Interviewer: The target is an HPt domain-containing protein from Campylobacter: MGLLEQLEIKYDLDIVGDFLTHFGIMVESLDPLIINLSRKDLFKNNIDELFRIFHNIKSASGFLQLDPIIKLSSLCEDILEEVRSKKNLYESASNELIDWLLLIADQMEIYRRDIENDEIYFHILNPKIIQIPRNLFS

The starting nanobody, numbered sequentially like the target, is: QVQLVESGGGLVRPGGSLRLSCAASGSTVSDYDMGWYRQAPGKQRELVARIFEFGMIVYADSVKGRFTISRDNAKNAVYLQMNSLKPEDTAVYYCNAENFGGRGTDYWGQGTQVTVSS

Backbone model:
Amino acid sequence: MGLLEQLEIKYDLDIVGDFLTHFGIMVESLDPLIINLSRKDLFKNNIDELFRIFHNIKSASGFLQLDPIIKLSSLCEDILEEVRSKKNLYESASNELIDWLLLIADQMEIYRRDIENDEIYFHILNPKIIQIPRNLFS
Amino acid sequence: QVQLVESGGGLVRPGGSLRLSCAASGSTVSDYDMGWYRQAPGKQRELVARIFEFGMIVYADSVKGRFTISRDNAKNAVYLQMNSLKPEDTAVYYCNAENFGGRGTDYWGQGTQVTVSS
Repeated sequence: MGLLEQLEIKYDLDIVGDFLTHFGIMVESLDPLIINLSRKDLFKNNIDELFRIFHNIKSASGFLQLDPIIKLSSLCEDILEEVRSKKNLYESASNELIDWLLLIADQMEIYRRDIENDEIYFHILNPKIIQIPRNLFS
Repeated sequence: QVQLVESGGGLVRPGGSLRLSCAASGSTVSDYDMGWYRQAPGKQRELVARIFEFGMIVYADSVKGRFTISRDNAKNAVYLQMNSLKPEDTAVYYCNAENFGGRGTDYWGQGTQVTVSS
């Protein structure tokens, strides 16, 4: 019926519980890392950490077949891969990238709560997220 | 490049135990989703166990409760403790590292044979 009930029917309860614990920790870590992309002393390390986090979200959600989370994390991973490949050429993220990543973090928190509250469906994607940032660096 | 070398396979009687080891070089195992897969003759390769980079662990239903995957970051190794072995566990066991940080391919070891004979 709801999202949590569907997961608990399809997968072992310990796997679902472990996923929700790790997903929650990862989602809660996003805002401080994203906000600090404007600081040149943290930019390179935070890009690497953000890439790692979104890859981990994609990997774990992929195992549980959580399509909206897979698609959102994959999109974010693709953008962060481009940023990571060029991070040594620049000193900070643009405001456009930071604002976009904060929308992603908000959407991930919404998806997390959709599962935890046993919602029938995931909330729709914030339409601003489809406006992919063009200017990645400051 | 990551290099993976499996060891610890062998011949064992039903109900016995084996410990498989996967030694990694070229990168640290803590940066990857690590897994054990197995392939019996004439069958497709199947997941046995995976330990995700962030610590979540999953098992195939057929081995849950009997097999334990673990990671030792200091030794740069992944292990599979196999207890209560059955003839149907007979297969070549492969270590796998999923490359999440480099956009490259997965890495595979050459495999180690496990034979459980009645």

Designer: All structures and binding changes here are computed predictions, not measurements.

Interviewer: What does Glu53→Trp + Phe54→Tyr + Met56→Val do in the binder's CDR2?

Designer: Computed binding goes down sharply. In the starting design, Glu53 forms a salt bridge with target Arg52 and a hydrogen bond with Asn56. Phe54 rests against target His22, Asn56 and Ala60, and Met56 against Asp18 and Phe19. The variant has no reliable docked structure, so its contacts are unknown.

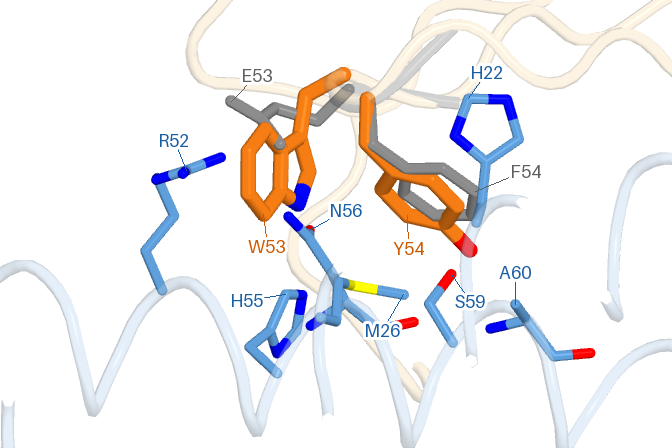
Phe54→Tyr and Glu53→Trp overlaid on the earlier pose near target His22, Arg52 and Asn56, with old side chains gray, new ones orange and target residues blue. Here and below, any dashes link polar atoms that lie close in one sampled model; the text follows the consensus of the predictions, so the two can differ.

Interviewer: How about Met56→Ile + Phe100→Gln?

Designer: This is a much poorer predicted binder, with no dependable pose. Phe100, in CDR3, lies against target Arg52 and His55. Glutamine makes that surface polar while isoleucine shortens the reach of position 56, and either could be costly.

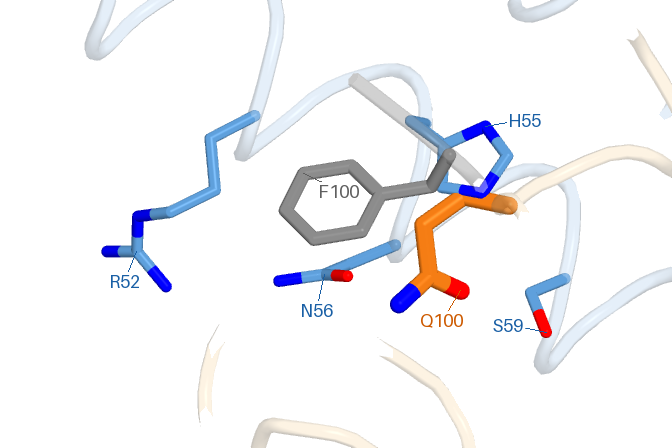
Phe100→Gln overlaid on the earlier pose beside target Arg52 and His55.

Interviewer: And Phe54→Asp + Val58→Ile + Asp106→Gln?

Designer: It is predicted to be strongly deleterious, and its placement is uncertain. Val58 touches target Ile15 and Phe63, while Asp106 has no lasting contact. I suspect Asp54 most, since it puts a charge where a ring meets target His22 and Ala60. The starting design remains the current lead.

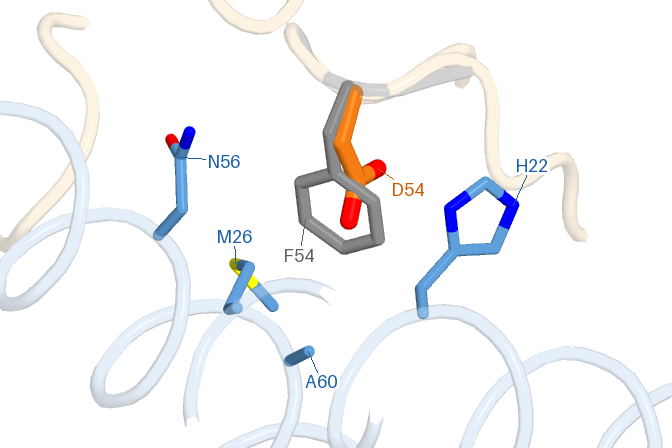
Phe54→Asp overlaid on the earlier pose among target His22, Met26, Asn56 and Ala60.

Interviewer: What happens with Phe100→Val + Gly102→Arg + Arg103→Pro in CDR3?

Designer: Computed binding goes up, and this becomes the current lead. Val100 still meets target Arg52 and His55. Position 103 trades target Glu81 for Phe51 and His55, whose rings suit proline's nonpolar surface. Position 102 has no steady partner before or after.

Elsewhere, the backbones of binder Phe54 and Ile57 gain hydrogen bonds to target His22 and Asp18, while a few contacts fade, including Asp33's hydrogen bond to target Ser59. The binder may be settling differently, but no single mutation can take the credit.

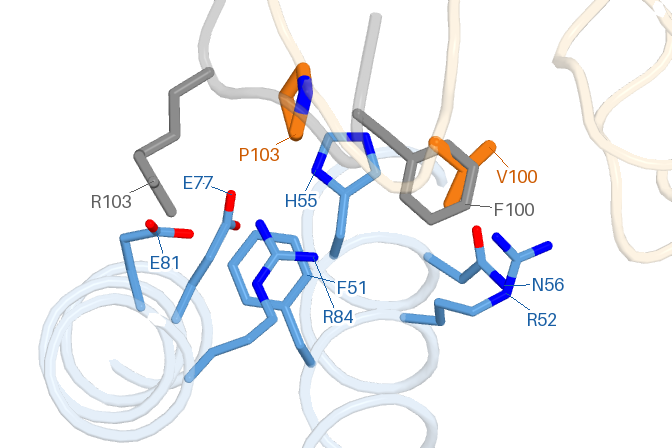
Phe100→Val and Arg103→Pro near target Phe51, Arg52, His55 and Glu81.

Interviewer: How does Asp31→Trp + Tyr59→Val + Val100→Gln compare with that?

Designer: It is a poorer predicted binder. Trp31, in CDR1, makes a new contact with target Arg52, and position 59 stays unengaged. But Gln100 only grazes target His55 and Ser59, Pro103 loses His55, and Ile57 loses its hydrogen bond. Those losses appear to outweigh new contacts from binder Leu47 and Phe52 to target Phe63.

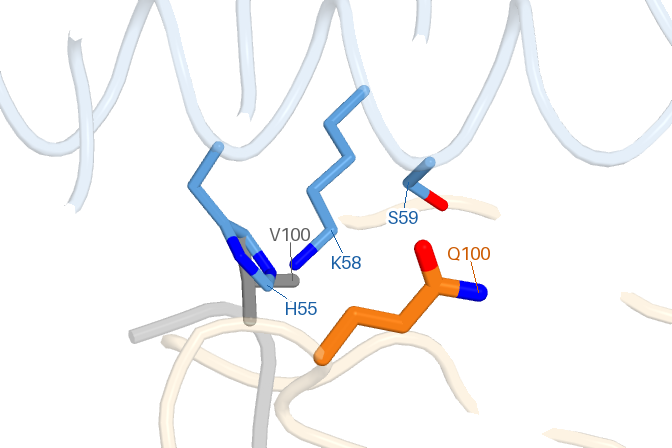
Val100→Gln near target His55, Lys58 and Ser59, with the old binder overlaid on the new pose.

Interviewer: What about Ile57→Phe + Val100→Lys?

Designer: Computed binding falls steeply, and no credible complex emerges. Lysine would bring a positive charge to valine's spot beside target Arg52, a plausible source of repulsion. Ile57 bonds to target Asp18 through its backbone, so the effect of a ring there is harder to judge.

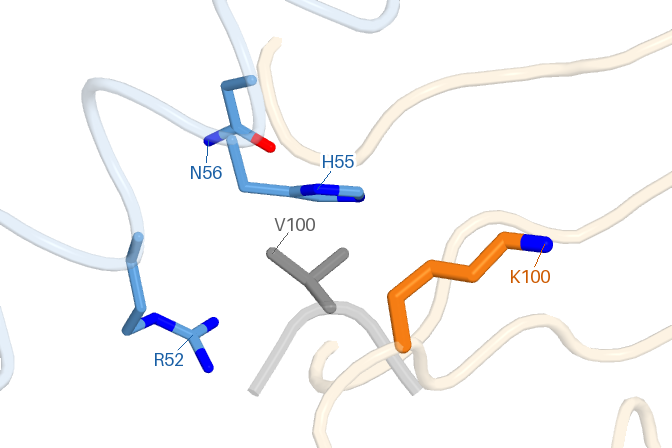
Val100→Lys overlaid on the earlier pose near target Arg52, His55 and Asn56.

Interviewer: And Asp33→Gly + Phe52→Glu + Tyr59→Phe?

Designer: The combination is predicted to be highly deleterious, without a trustworthy pose. In the current lead, binder Phe52 sits against target Ser59, Asp33 just brushes it, and Tyr59 has no regular partner. Swapping the ring for a carboxylate may leave a poorly satisfied charge at the interface.

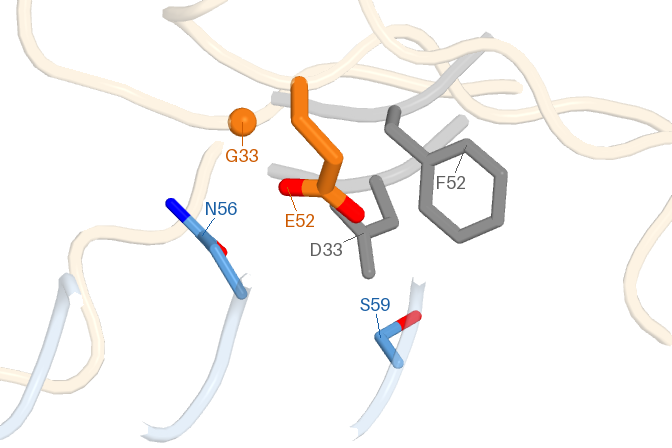
Phe52→Glu and Asp33→Gly near target Asn56 and Ser59.

Interviewer: What comes of Glu53→Lys + Met56→Trp + Val58→Phe?

Designer: A far poorer predicted binder, which cannot be placed reliably. Glu53, hydrogen-bonded to target Asn56, has its charge reversed. Met56 and Val58, which meet target Phe19 and Phe63 respectively, become bulky aromatics that may crowd this hydrophobic patch.

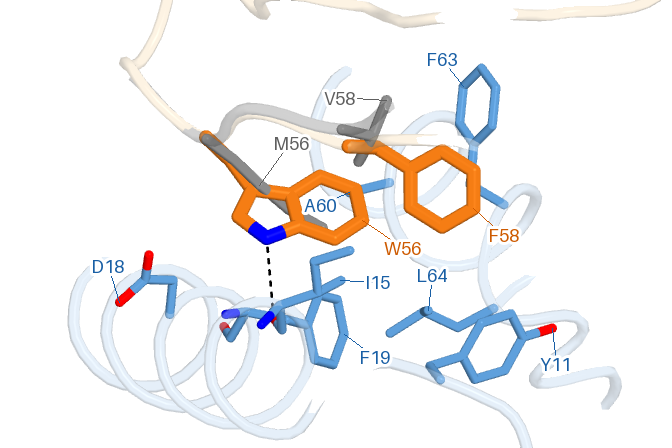
Met56→Trp and Val58→Phe near target Ile15, Asp18, Phe19 and Phe63.

Interviewer: How does Asp33→Gly + Gly55→Asp + Gly101→Ala fare?

Designer: Computed binding drops a long way, and the pose is unresolved. Gly55 skims target Asp18 and His22, so an aspartate could repel Asp18 or strain the CDR2 turn. Gly101 hydrogen-bonds to target Arg84 through its backbone, which alanine could in principle also do. The slight contact of Asp33 with target Ser59 explains little.

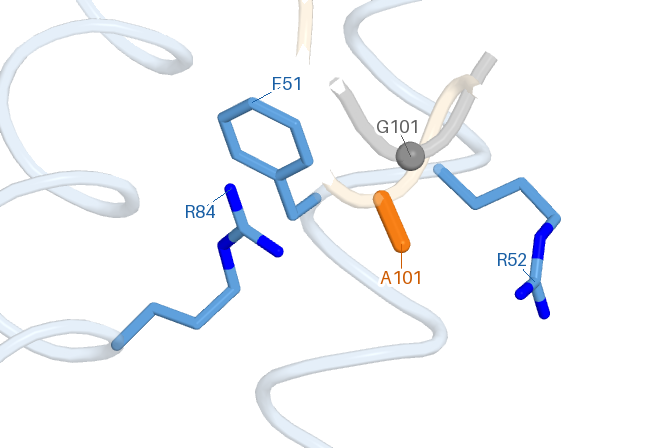
Gly101→Ala near target Phe51, Arg52 and Arg84.

Interviewer: And Gly55→Ser + Val58→Met + Val100→Ala?

Designer: That is predicted to be deleterious. Ser55 only brushes target His22, Met58 reaches Ile15 as well as Phe63, and Ala100 keeps Arg52 and His55. More binder residues also meet Phe63, so the contacts don't explain the decline. Alanine may simply fill its space less well than valine.

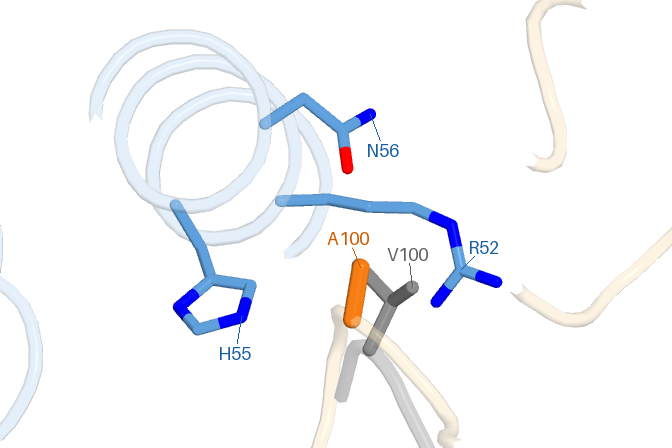
Val100→Ala beside target Arg52, His55 and Asn56.

Interviewer: What does Phe54→Trp + Met56→Pro give?

Designer: Computed binding goes down heavily, with no convincing arrangement of the complex. Phe54 nestles among target His22, Met26, Asn56 and Ala60, where tryptophan may be too large. Proline removes methionine's reach toward target Asp18 and Phe19, and could distort the loop between its backbone hydrogen bonds at 54 and 57.

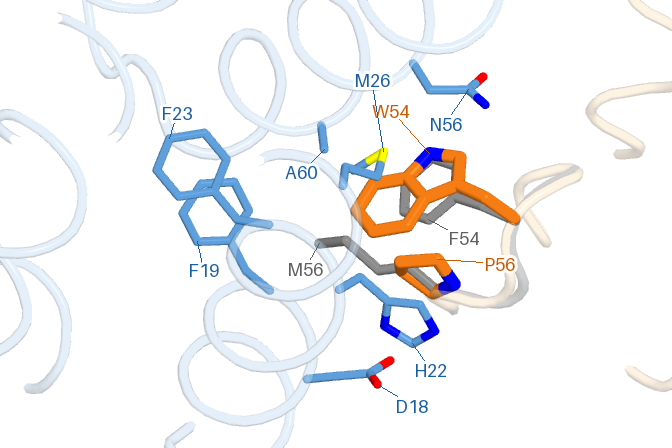
Phe54→Trp and Met56→Pro overlaid on the earlier pose near target Phe19, His22, Met26 and Ala60.

Interviewer: And Phe54→Ser + Met56→Tyr + Ile57→Trp?

Designer: Again a much poorer predicted binder, with uncertain docking. Serine would leave Phe54's site largely empty, while big rings replace Met56, beside target Phe19, and Ile57, beside target Asp18. Both smaller and larger replacements at 54 accompany losses, which suggests a close fit for phenylalanine.

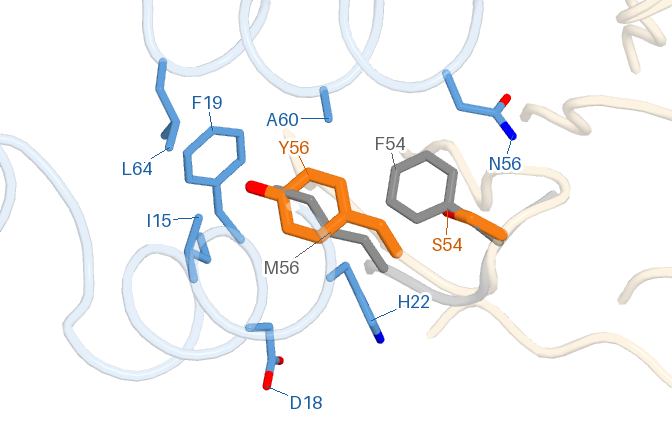
Met56→Tyr and Phe54→Ser near target Asp18, Phe19, His22 and Ala60.

Interviewer: What about Val29→Phe + Gly101→Asn?

Designer: The pair is predicted to be beneficial and joins the current lead. Asn101 keeps the backbone hydrogen bond to target Arg84, and its side chain now lies along target Arg52 and hydrogen-bonds to it. An amide oxygen is a good acceptor for arginine. That is the likelier source of the gain, since position 29 in CDR1 has no steady contact either way, though an indirect effect is possible.

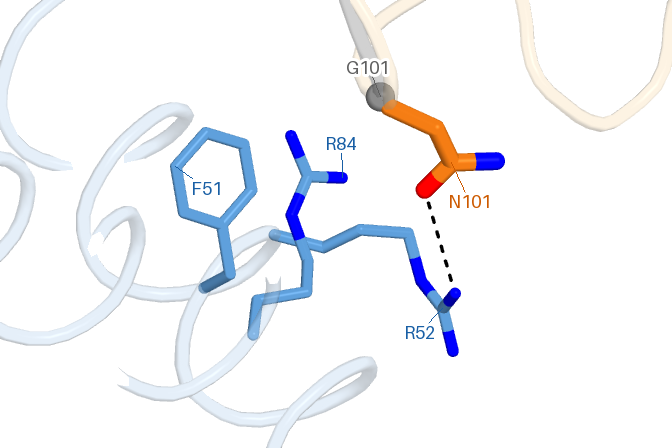
Gly101→Asn near target Phe51, Arg52 and Arg84.

Interviewer: How does Glu53→Asn + Val58→Ile + Asn99→Asp do?

Designer: It is a better predicted binder, and all three mutations carry forward. The contacts don't show why: Asn53 keeps the hydrogen bond to target Asn56, Ile58 stays against target Phe63, and position 99 remains unengaged. Isoleucine's extra carbon may fit the ring more snugly. Its presence here also suggests it was not the main problem in the earlier variant with Phe54→Asp.

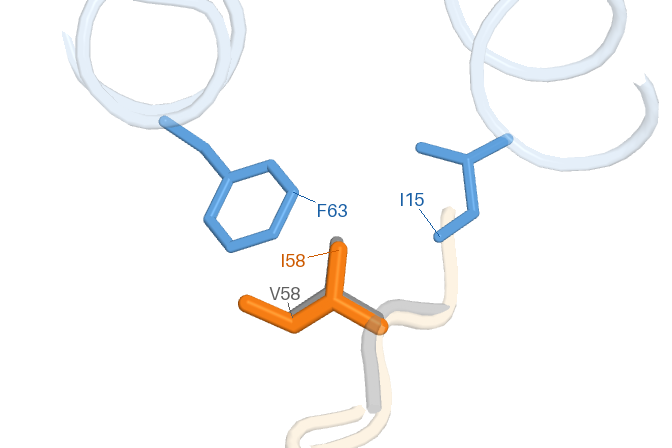
Val58→Ile beside target Ile15 and Phe63.

Interviewer: And Val100→Gln + Asn101→Asp?

Designer: Computed binding goes down substantially. Gln100 hydrogen-bonds to target His55 but gives up valine's close fit against it and Arg52. Asp101 keeps the backbone bond to target Arg84 and replaces asparagine's contacts with Arg52 by a salt bridge. Polar groups pay a price for shedding water, which these new bonds may not repay. Every variant with Gln100 has fared poorly, though always alongside other mutations.

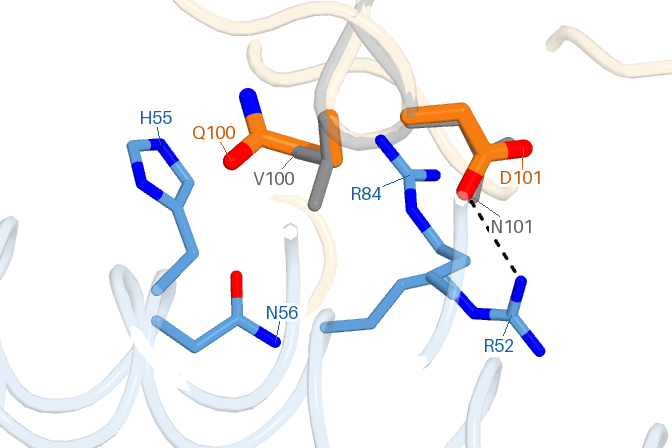
Val100→Gln and Asn101→Asp near target Arg52, His55 and Arg84.

Interviewer: What happens with Asn53→Ser + Ile57→Tyr + Val100→Leu?

Designer: It is predicted to be severely deleterious. Ser53 and Tyr57 lose the hydrogen bonds to target Asn56 and Asp18, and Leu100 holds His55 but not Arg52. Binder Asn101 also loses target Arg52, and Phe54 loses Ala60. A new hydrogen bond from binder Glu98 to target His55 seems too little to offset changes across both loops.

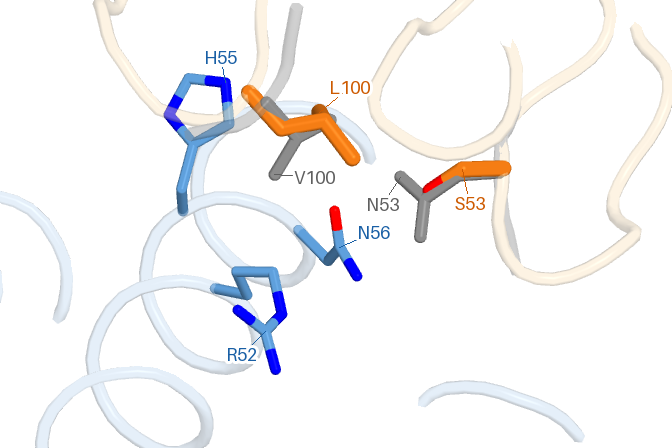
Val100→Leu and Asn53→Ser near target Arg52, His55 and Asn56.

Interviewer: And Asn53→Ser + Ile58→Val + Asn101→Ser?

Designer: This makes a poorer predicted binder. Ser53 again loses the hydrogen bond to target Asn56, and Ser101 keeps the backbone bond to Arg84 but lets go of Arg52. Serine is probably too short in both places. Val58 still meets target Phe63, and binder Asp31 gains a salt bridge with Arg52, apparently without making up the difference.

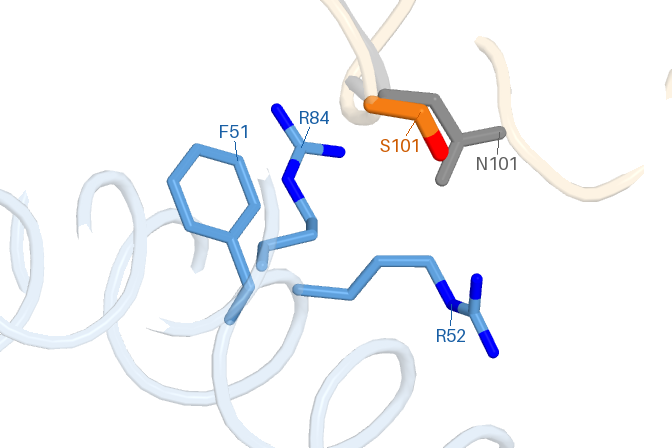
Asn101→Ser near target Phe51, Arg52 and Arg84.

Interviewer: What about Asp33→Glu + Phe54→Val + Met56→Ser?

Designer: Computed binding falls markedly, and no reliable pose remains. Asp33 has only a faint contact with target Ser59. The other mutations remove Phe54's ring and Met56's long chain, which now lies against target Phe19 and Ala60, probably stripping much of CDR2's hydrophobic contact.

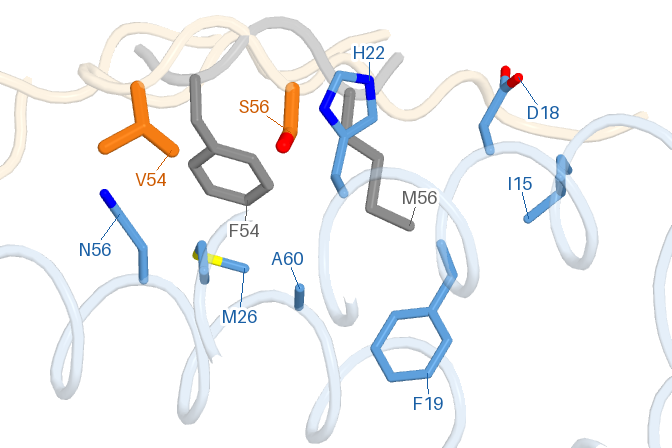
Phe54→Val and Met56→Ser near target Phe19, His22, Met26 and Ala60.

Interviewer: Which design comes out best overall?

Designer: The current lead, carrying Val29→Phe + Glu53→Asn + Val58→Ile + Asn99→Asp + Phe100→Val + Gly101→Asn + Gly102→Arg + Arg103→Pro. It is a far better predicted binder than the start, with a confidently modelled interface.

Its sequence is: QVQLVESGGGLVRPGGSLRLSCAASGSTFSDYDMGWYRQAPGKQRELVARIFNFGMIIYADSVKGRFTISRDNAKNAVYLQMNSLKPEDTAVYYCNAEDVNRPGTDYWGQGTQVTVSS

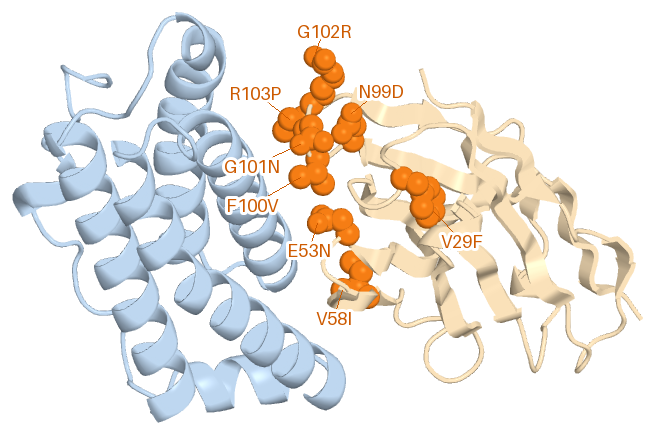
The final complex, with the target pale blue, the binder pale orange and side chains that differ from the start as orange spheres.

Interviewer: So what does this target want from a binder?

Designer: The predictions favor a closely fitted, mostly hydrophobic CDR2: Phe54 among target His22, Met26, Asn56 and Ala60, flexible Met56 against Phe19 and Ala60, Ile58 against Phe63, and Phe52 against Ser59. Around these, Asn53 hydrogen-bonds to target Asn56, and the backbones of 54 and 57 bond to His22 and Asp18. Framework Lys64 adds a salt bridge with target Asp12.

In CDR3, they favor compact nonpolar residues, with Val100 against target Arg52 and His55 and Pro103 against Phe51 and His55. Asn101 offers an amide to target Arg52 and its backbone to Arg84.

They disfavor replacing binder Phe54 or Met56, aromatics at 57, serine at 53 or 101, and long polar or charged side chains at 100. Since mutations always come in groups, each preference is an inference, and an added salt bridge or contact does not guarantee better computed binding.